Mutations in a nanobody designed against a Glomerellales ABM domain-containing protein

The target is an ABM domain-containing protein from Glomerellales.

Target sequence: MGTDQIDLVAIITPKKGQTERFLSLFAACAAHAEKSEPGTLRYRIHRGKRDETSGAEELVVCETYENAAALQTHLAGAHVKAMVGEIEAGTLTENVKVIHVTPGAGYERARF

Starting nanobody, numbered sequentially along the chain: QVQLVESGGGLVQAEGSLRLSCLVSGDVSLFSEWGWYRQAPGKQREFVARIFLDLLKVYADSVRGRFTISKDNSKKTLYLQMGSLQPEDTAVYYCRLENRGTYWGQGTQVTVSS

Predicted starting complex, target first:
Amino acid sequence: MGTDQIDLVAIITPKKGQTERFLSLFAACAAHAEKSEPGTLRYRIHRGKRDETSGAEELVVCETYENAAALQTHLAGAHVKAMVGEIEAGTLTENVKVIHVTPGAGYERARF
Amino acid sequence: QVQLVESGGGLVQAEGSLRLSCLVSGDVSLFSEWGWYRQAPGKQREFVARIFLDLLKVYADSVRGRFTISKDNSKKTLYLQMGSLQPEDTAVYYCRLENRGTYWGQGTQVTVSS
């Protein structure tokens, strides 16, 4: 992996009742990226456990881009703009955090 | 080594507008989040707006539709355009940068008279 690679983790708290809509919008972004964005190397969302008391749920997004140009291509996509617009409007999410990450420690095992 | 300087605060009439600026000096490559917070007298500091990836804007419900966050990378400056100001917006406004460290400016006072 080159030194130009960009890794992001996003932590998403959907508004009450909006988790499935967020997942649907994300899935559209992912389908487009898989088909048309070869520089989007990883684009996955994971659901956290729902807090039984508050009902709060967190979603964790892991994204890897080959370089800055690949990230900009992804951000310019129509599906991404649609999802970002709903976040900005305040109808979809209670909170969003995006973190640029670099390797700290650990390993990844090869898979077949 | 990172310094943040806010400017543009002042006294303004209700329904008026102000634009706040936050000039950042030093190496900004480490920050994923650029944002504004505010603190009214006797209250806790609260989130106002933040921007990720120069694109993804998040607002507190109380300011959505009235305030706009933006960033000029060539000037290393974060902006907050505040419109339709109300007395409840009176506060010291702080710029904040975060990723591998949290940096705050010293704040700029905004006072909205009725």

All structures here are models, and every effect on binding is a prediction drawn from them rather than a measurement.

The mutant R50H/F52G/L53E/N99V is predicted to be severely damaging relative to the starting design, which serves as the first reference. In the reference, CDR2 residue R50 hydrogen bonds to target N95 and the backbone of V96, while F52 and L53 lie against target V98 and L75. N99, in CDR3, has no stable contact. The mutant cannot be placed reliably on the target. A shorter side chain at 50, a missing ring at 52 and a charge facing a leucine could each contribute.

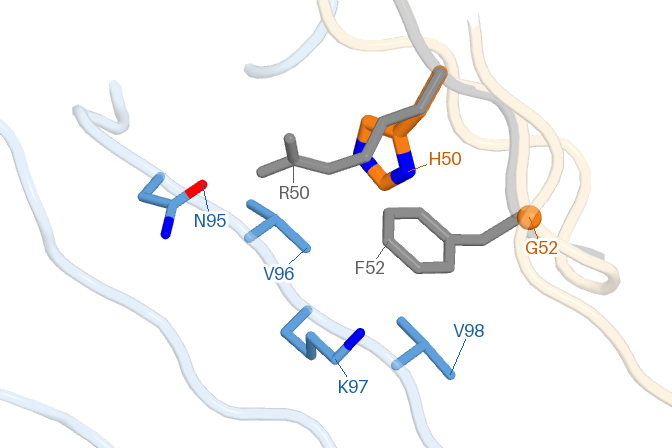
R50H and F52G overlaid on the reference pose near target N95, V96, K97 and V98, with old side chains gray, new ones orange and target residues blue. Throughout, dashed lines are the polar contacts of just the one model drawn; only those that persist from model to model count as bonds in the text.

With R50N/F52V, computed binding falls sharply, and again no reliable pose emerges. Both replacements keep something of the original chemistry, polar at 50 and nonpolar at 52, but both are smaller. They may not reach the target strand that carries N95, V96 and V98.

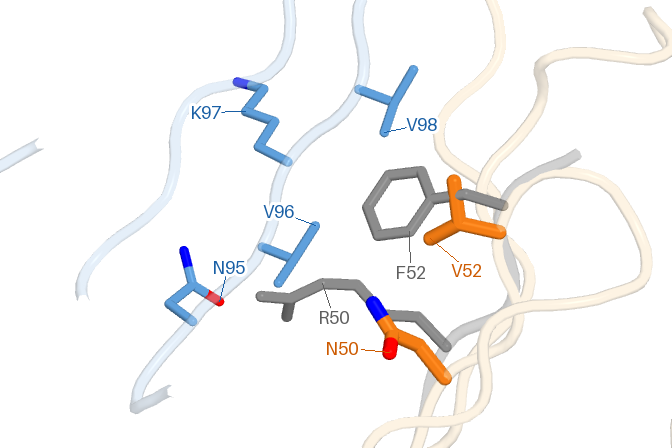
F52V and R50N beside target N95, V96, K97 and V98.

F52L/Y59S is expected to hurt binding. Leucine at 52 meets target V96 instead of V98, and serine at 59, also in CDR2, loses the tyrosine's contact with target E88. The binder's K57 gains a backbone hydrogen bond to E88, but framework residue R64 loses its own bond to that residue, and L55 leaves target V84. Loosening around this target helix may account for the drop.

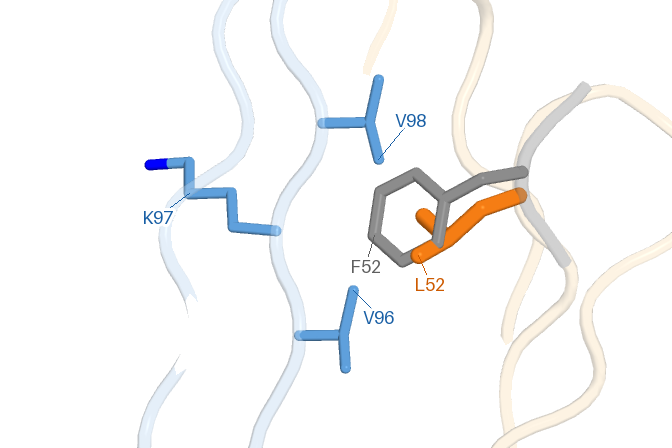
F52L with target V96, K97 and V98.

L56F/V58I, a pair of CDR2 mutations, is predicted to be neutral, and the reference is kept. Phenylalanine at 56 covers the same target helix residues as leucine, V84 and I87. Valine at 58 only grazes target I87 and V96, and isoleucine grazes just I87. The extra bulk seems to fit without engaging anything new.

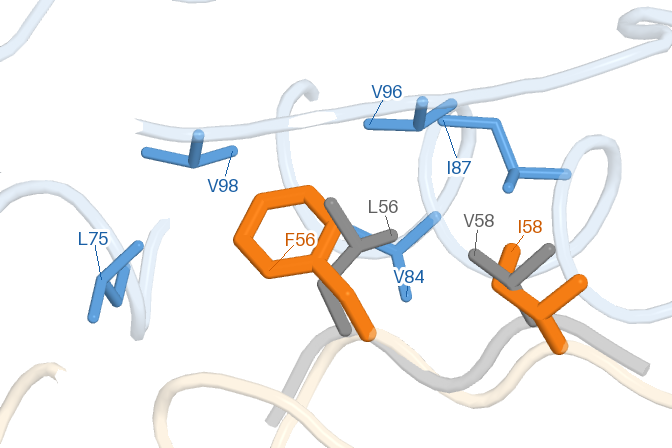
L56F and V58I among target L75, V84, I87, V96 and V98.

R50K/L55I/L56M/Y59K is much less likely to bind, by the model. Lysine at 50 keeps the hydrogen bond to the backbone of target V96 but not the one to N95, perhaps because a single amine cannot span both as arginine's guanidinium group does. I55 retains target L75 and loses V84, M56 retains V84 and loses I87, and K59 makes no lasting contact despite a charge complementary to target E88. A new backbone hydrogen bond from binder K57 to E88 evidently does not offset these losses.

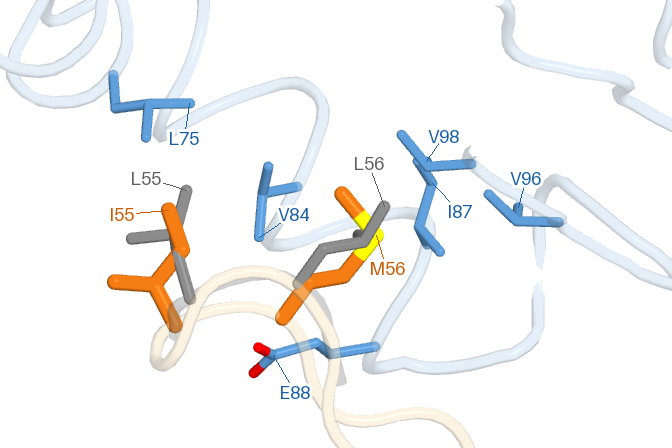
L56M and L55I with target L75, V84, I87, E88, V96 and V98.

For V58I/E98G, computed binding goes down steeply. Here I58 rests against target V96 and binder K57 gains the backbone bond to target E88, while binder L53 loses target L75. CDR3 position 98 has no stable contact with either side chain, so the contacts explain little of so large a drop. Since V58I was part of a neutral mutant, an indirect effect of glycine on the CDR3 loop is plausible, though untested alone.

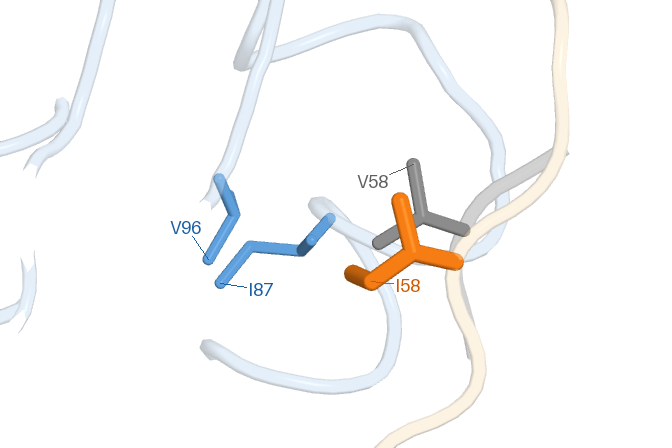
V58I next to target I87 and V96.

S32L/R50G is predicted to be strongly deleterious and yields no dependable pose. S32, in CDR1, has no regular target contact to lose, whereas glycine at 50 removes the side chain that bonds to target N95 and V96. The missing arginine is the likelier cause, in line with the earlier mutants at 50.

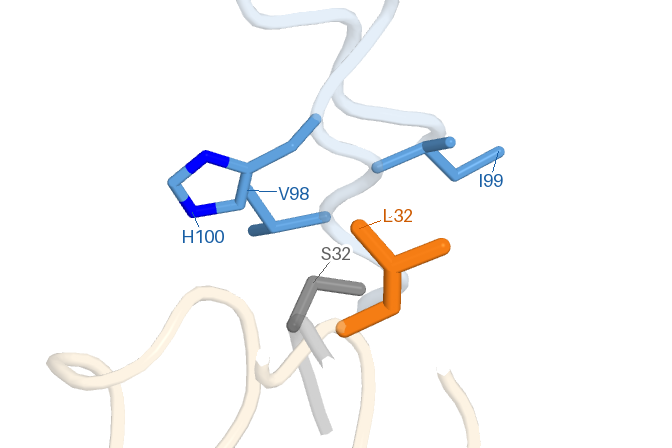
S32L overlaid on the reference pose near target V98, I99 and H100.

V58L/N99R is predicted to be advantageous and becomes the reference. Leucine at 58 turns a glancing contact into proper packing against target V96, and the binder's L56 now reaches V96 too. R99, like the asparagine before it, has no stable target contact. Better burial of V96 is a reasonable explanation, but I58 also reached it in a mutant that fared badly, so that contact is no guarantee and R99 may contribute indirectly.

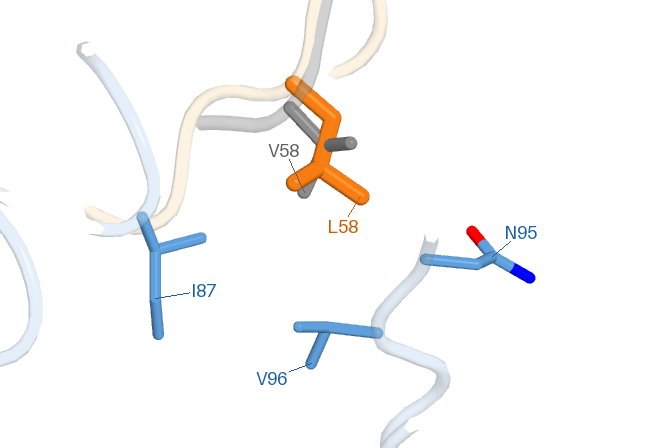
V58L with target I87, N95 and V96.

F52Y/L55N is expected to hurt greatly, and the model settles on no convincing complex. In the reference, F52 lies on target V98 and L55 on target L75 and V84. Both mutations bring a polar group to these hydrocarbon surfaces, where it would probably shed water without finding a hydrogen-bonding partner.

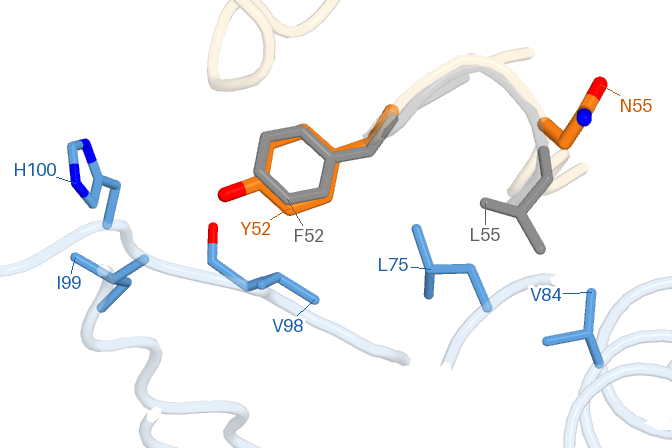
F52Y and L55N overlaid on the reference pose near target L75, V84, V98, I99 and H100.

L55W/L58V lowers computed binding markedly. Tryptophan at 55 still meets target L75 and V84, but the restored valine at 58 only brushes V96. Binder Y59 also loses target E88, while binder D61 gains a salt bridge to target K15. Weaker packing at 58 fits the preceding gain with leucine, although the bulky indole may also push the loop out of place.

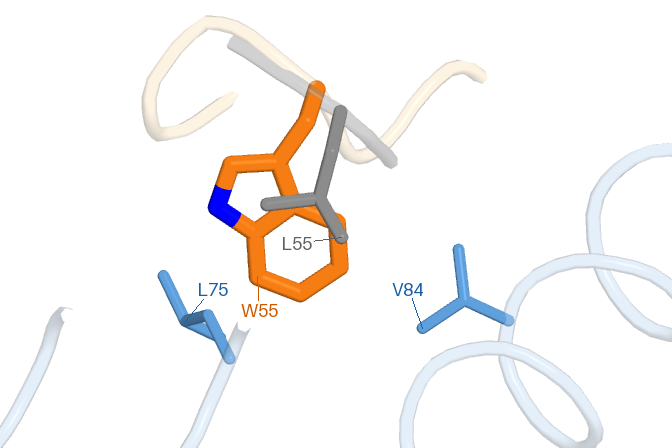
L55W against target L75 and V84.

S32D/L55I is predicted to be beneficial and is adopted as the reference, carrying V58L/N99R with it. The contacts do not explain the gain. D32 has no stable target partner, I55 keeps target L75 but gives up V84, and binder L56 loses target V96. Effects on loop shape or overall charge are possible. L55I also appeared in a strongly damaging mutant, so it is at least acceptable when R50, L56 and Y59 are retained.

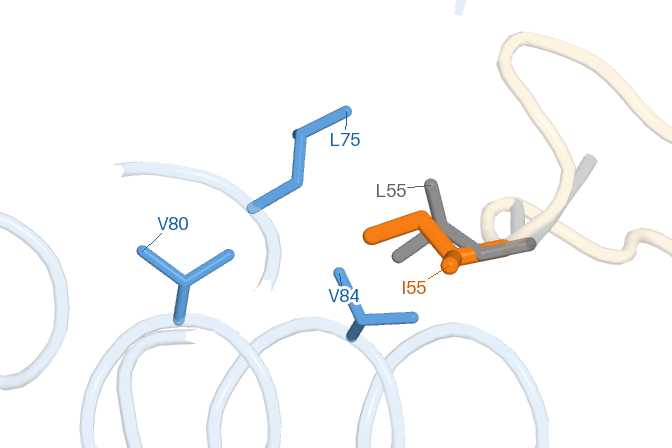
L55I near target L75, V80 and V84.

L30I/F52L is predicted to be tolerated, with no clear change, so the reference stands. CDR1 residue 30 skims target L71 and Q72, and as isoleucine it also skims L75. L52 again moves from target V98 to V96, while binder L53 picks up target L8 and V98 and binder L56 contacts target V84. The neighbor apparently covers the surface that the ring vacates. This suggests that the earlier loss with F52L/Y59S owed more to the serine, although the backgrounds differ.

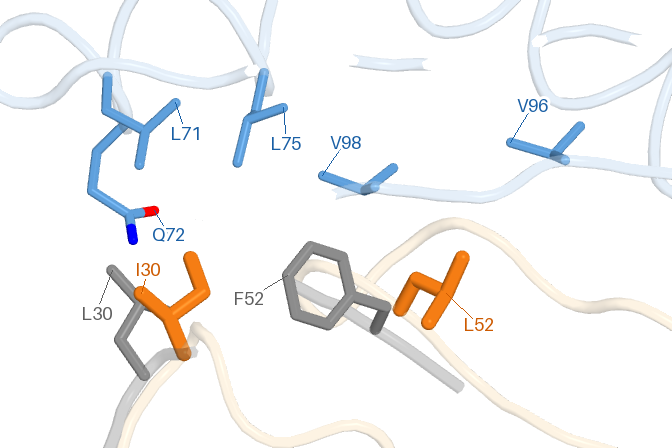
L30I and F52L with target L71, Q72, L75, V96 and V98.

F31Y/I55V/L56Y/Y59D is predicted to be highly damaging and has no trustworthy pose. In the reference, CDR1 residue F31 nestles among target I6, L8, L71 and H100, a largely nonpolar site that may have no room for a hydroxyl. The other mutations shorten the side chain on target L75, add a hydroxyl near target I87 and put a negative charge by target E88. Any of these could be responsible.

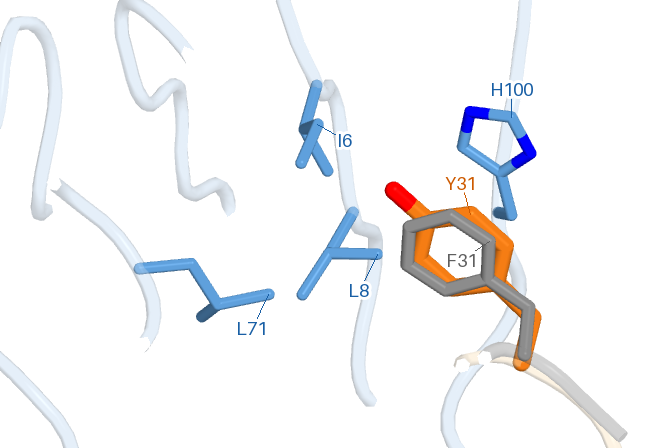
F31Y among target I6, L8, L71 and H100.

With V28I/E33D/F52L/L56I, computed binding goes up, and this mutant becomes the reference. L52 packs against target V96, binder L53 extends to target V98, and residue 56 shifts from target I87 to V84. The CDR1 residues 28 and 33 have no stable contact before or after; the salt bridge from E33 to target K97 in the starting design is already absent from the preceding reference. A better fit of the aliphatic CDR2 side chains may underlie the gain, but no single mutation can be credited.

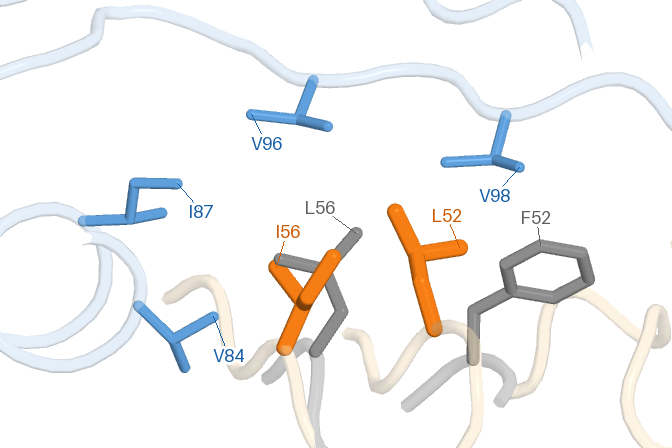
L56I and F52L with target V84, I87, V96 and V98.

R50T/K57N makes binding far less likely, by the model, and the nanobody shifts on the target. Threonine at 50 loses both hydrogen bonds, to target N95 and the V96 backbone, whereas N57 still lies against target E88 as the lysine did. This points again to R50 as an anchor, though losing a positive charge near E88 may add to the cost.

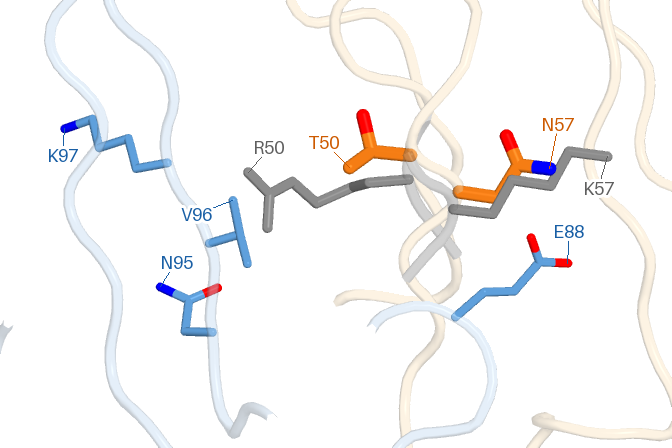
R50T and K57N with target E88, N95, V96 and K97.

L53N/L58Y is expected to hurt severely, leaving no well-defined pose. In the reference, L53 bridges target L75 and V98, and L58 sits on target V96. Asparagine is probably too polar for the first site, as glutamate may have been earlier, and tyrosine may be too large for the second.

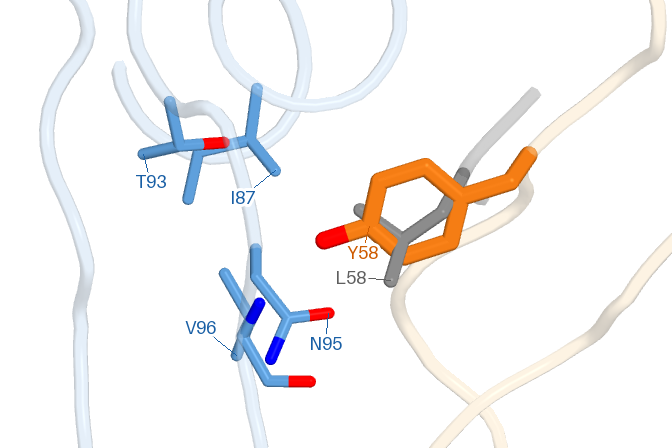
L58Y near target I87, T93, N95 and V96.

The best design overall is the reference reached with V28I/E33D/F52L/L56I. It differs from the start by V28I/S32D/E33D/F52L/L55I/L56I/V58L/N99R, has a confidently modeled interface and is predicted to bind far better.

Final nanobody: QVQLVESGGGLVQAEGSLRLSCLVSGDISLFDDWGWYRQAPGKQREFVARILLDIIKLYADSVRGRFTISKDNSKKTLYLQMGSLQPEDTAVYYCRLERRGTYWGQGTQVTVSS

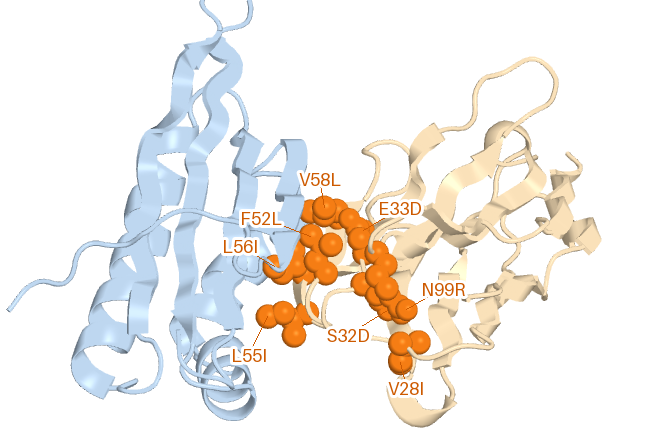
The whole final complex, with the target pale blue, the binder pale orange and side chains that differ from the start shown as orange spheres.

For this target, the predictions favor a hydrophobic CDR2 surface flanked by polar anchors. Arginine at binder position 50 bonds to target N95 and the V96 backbone, and every mutant that replaces it fares far worse, even with lysine. Medium-sized aliphatic side chains suit the nonpolar patch: L52 and L58 on target V96, L53 on L75 and V98, I55 on L75, and I56 on V84. From CDR1, F31 covers target I6, L8, L71 and H100. At the other edge, binder K57 and Y59 lie against target E88, while R64 bonds to its backbone and rests on A89 and G90.

The predictions argue against shortening R50, replacing Y59 with a small or charged residue, putting polar groups at 31, 52, 53, 55 or 56, and using tryptophan at 55 or tyrosine at 58. Because every mutant combines several changes, these preferences are inferences, firmest where a position gives the same result repeatedly, as 50 does.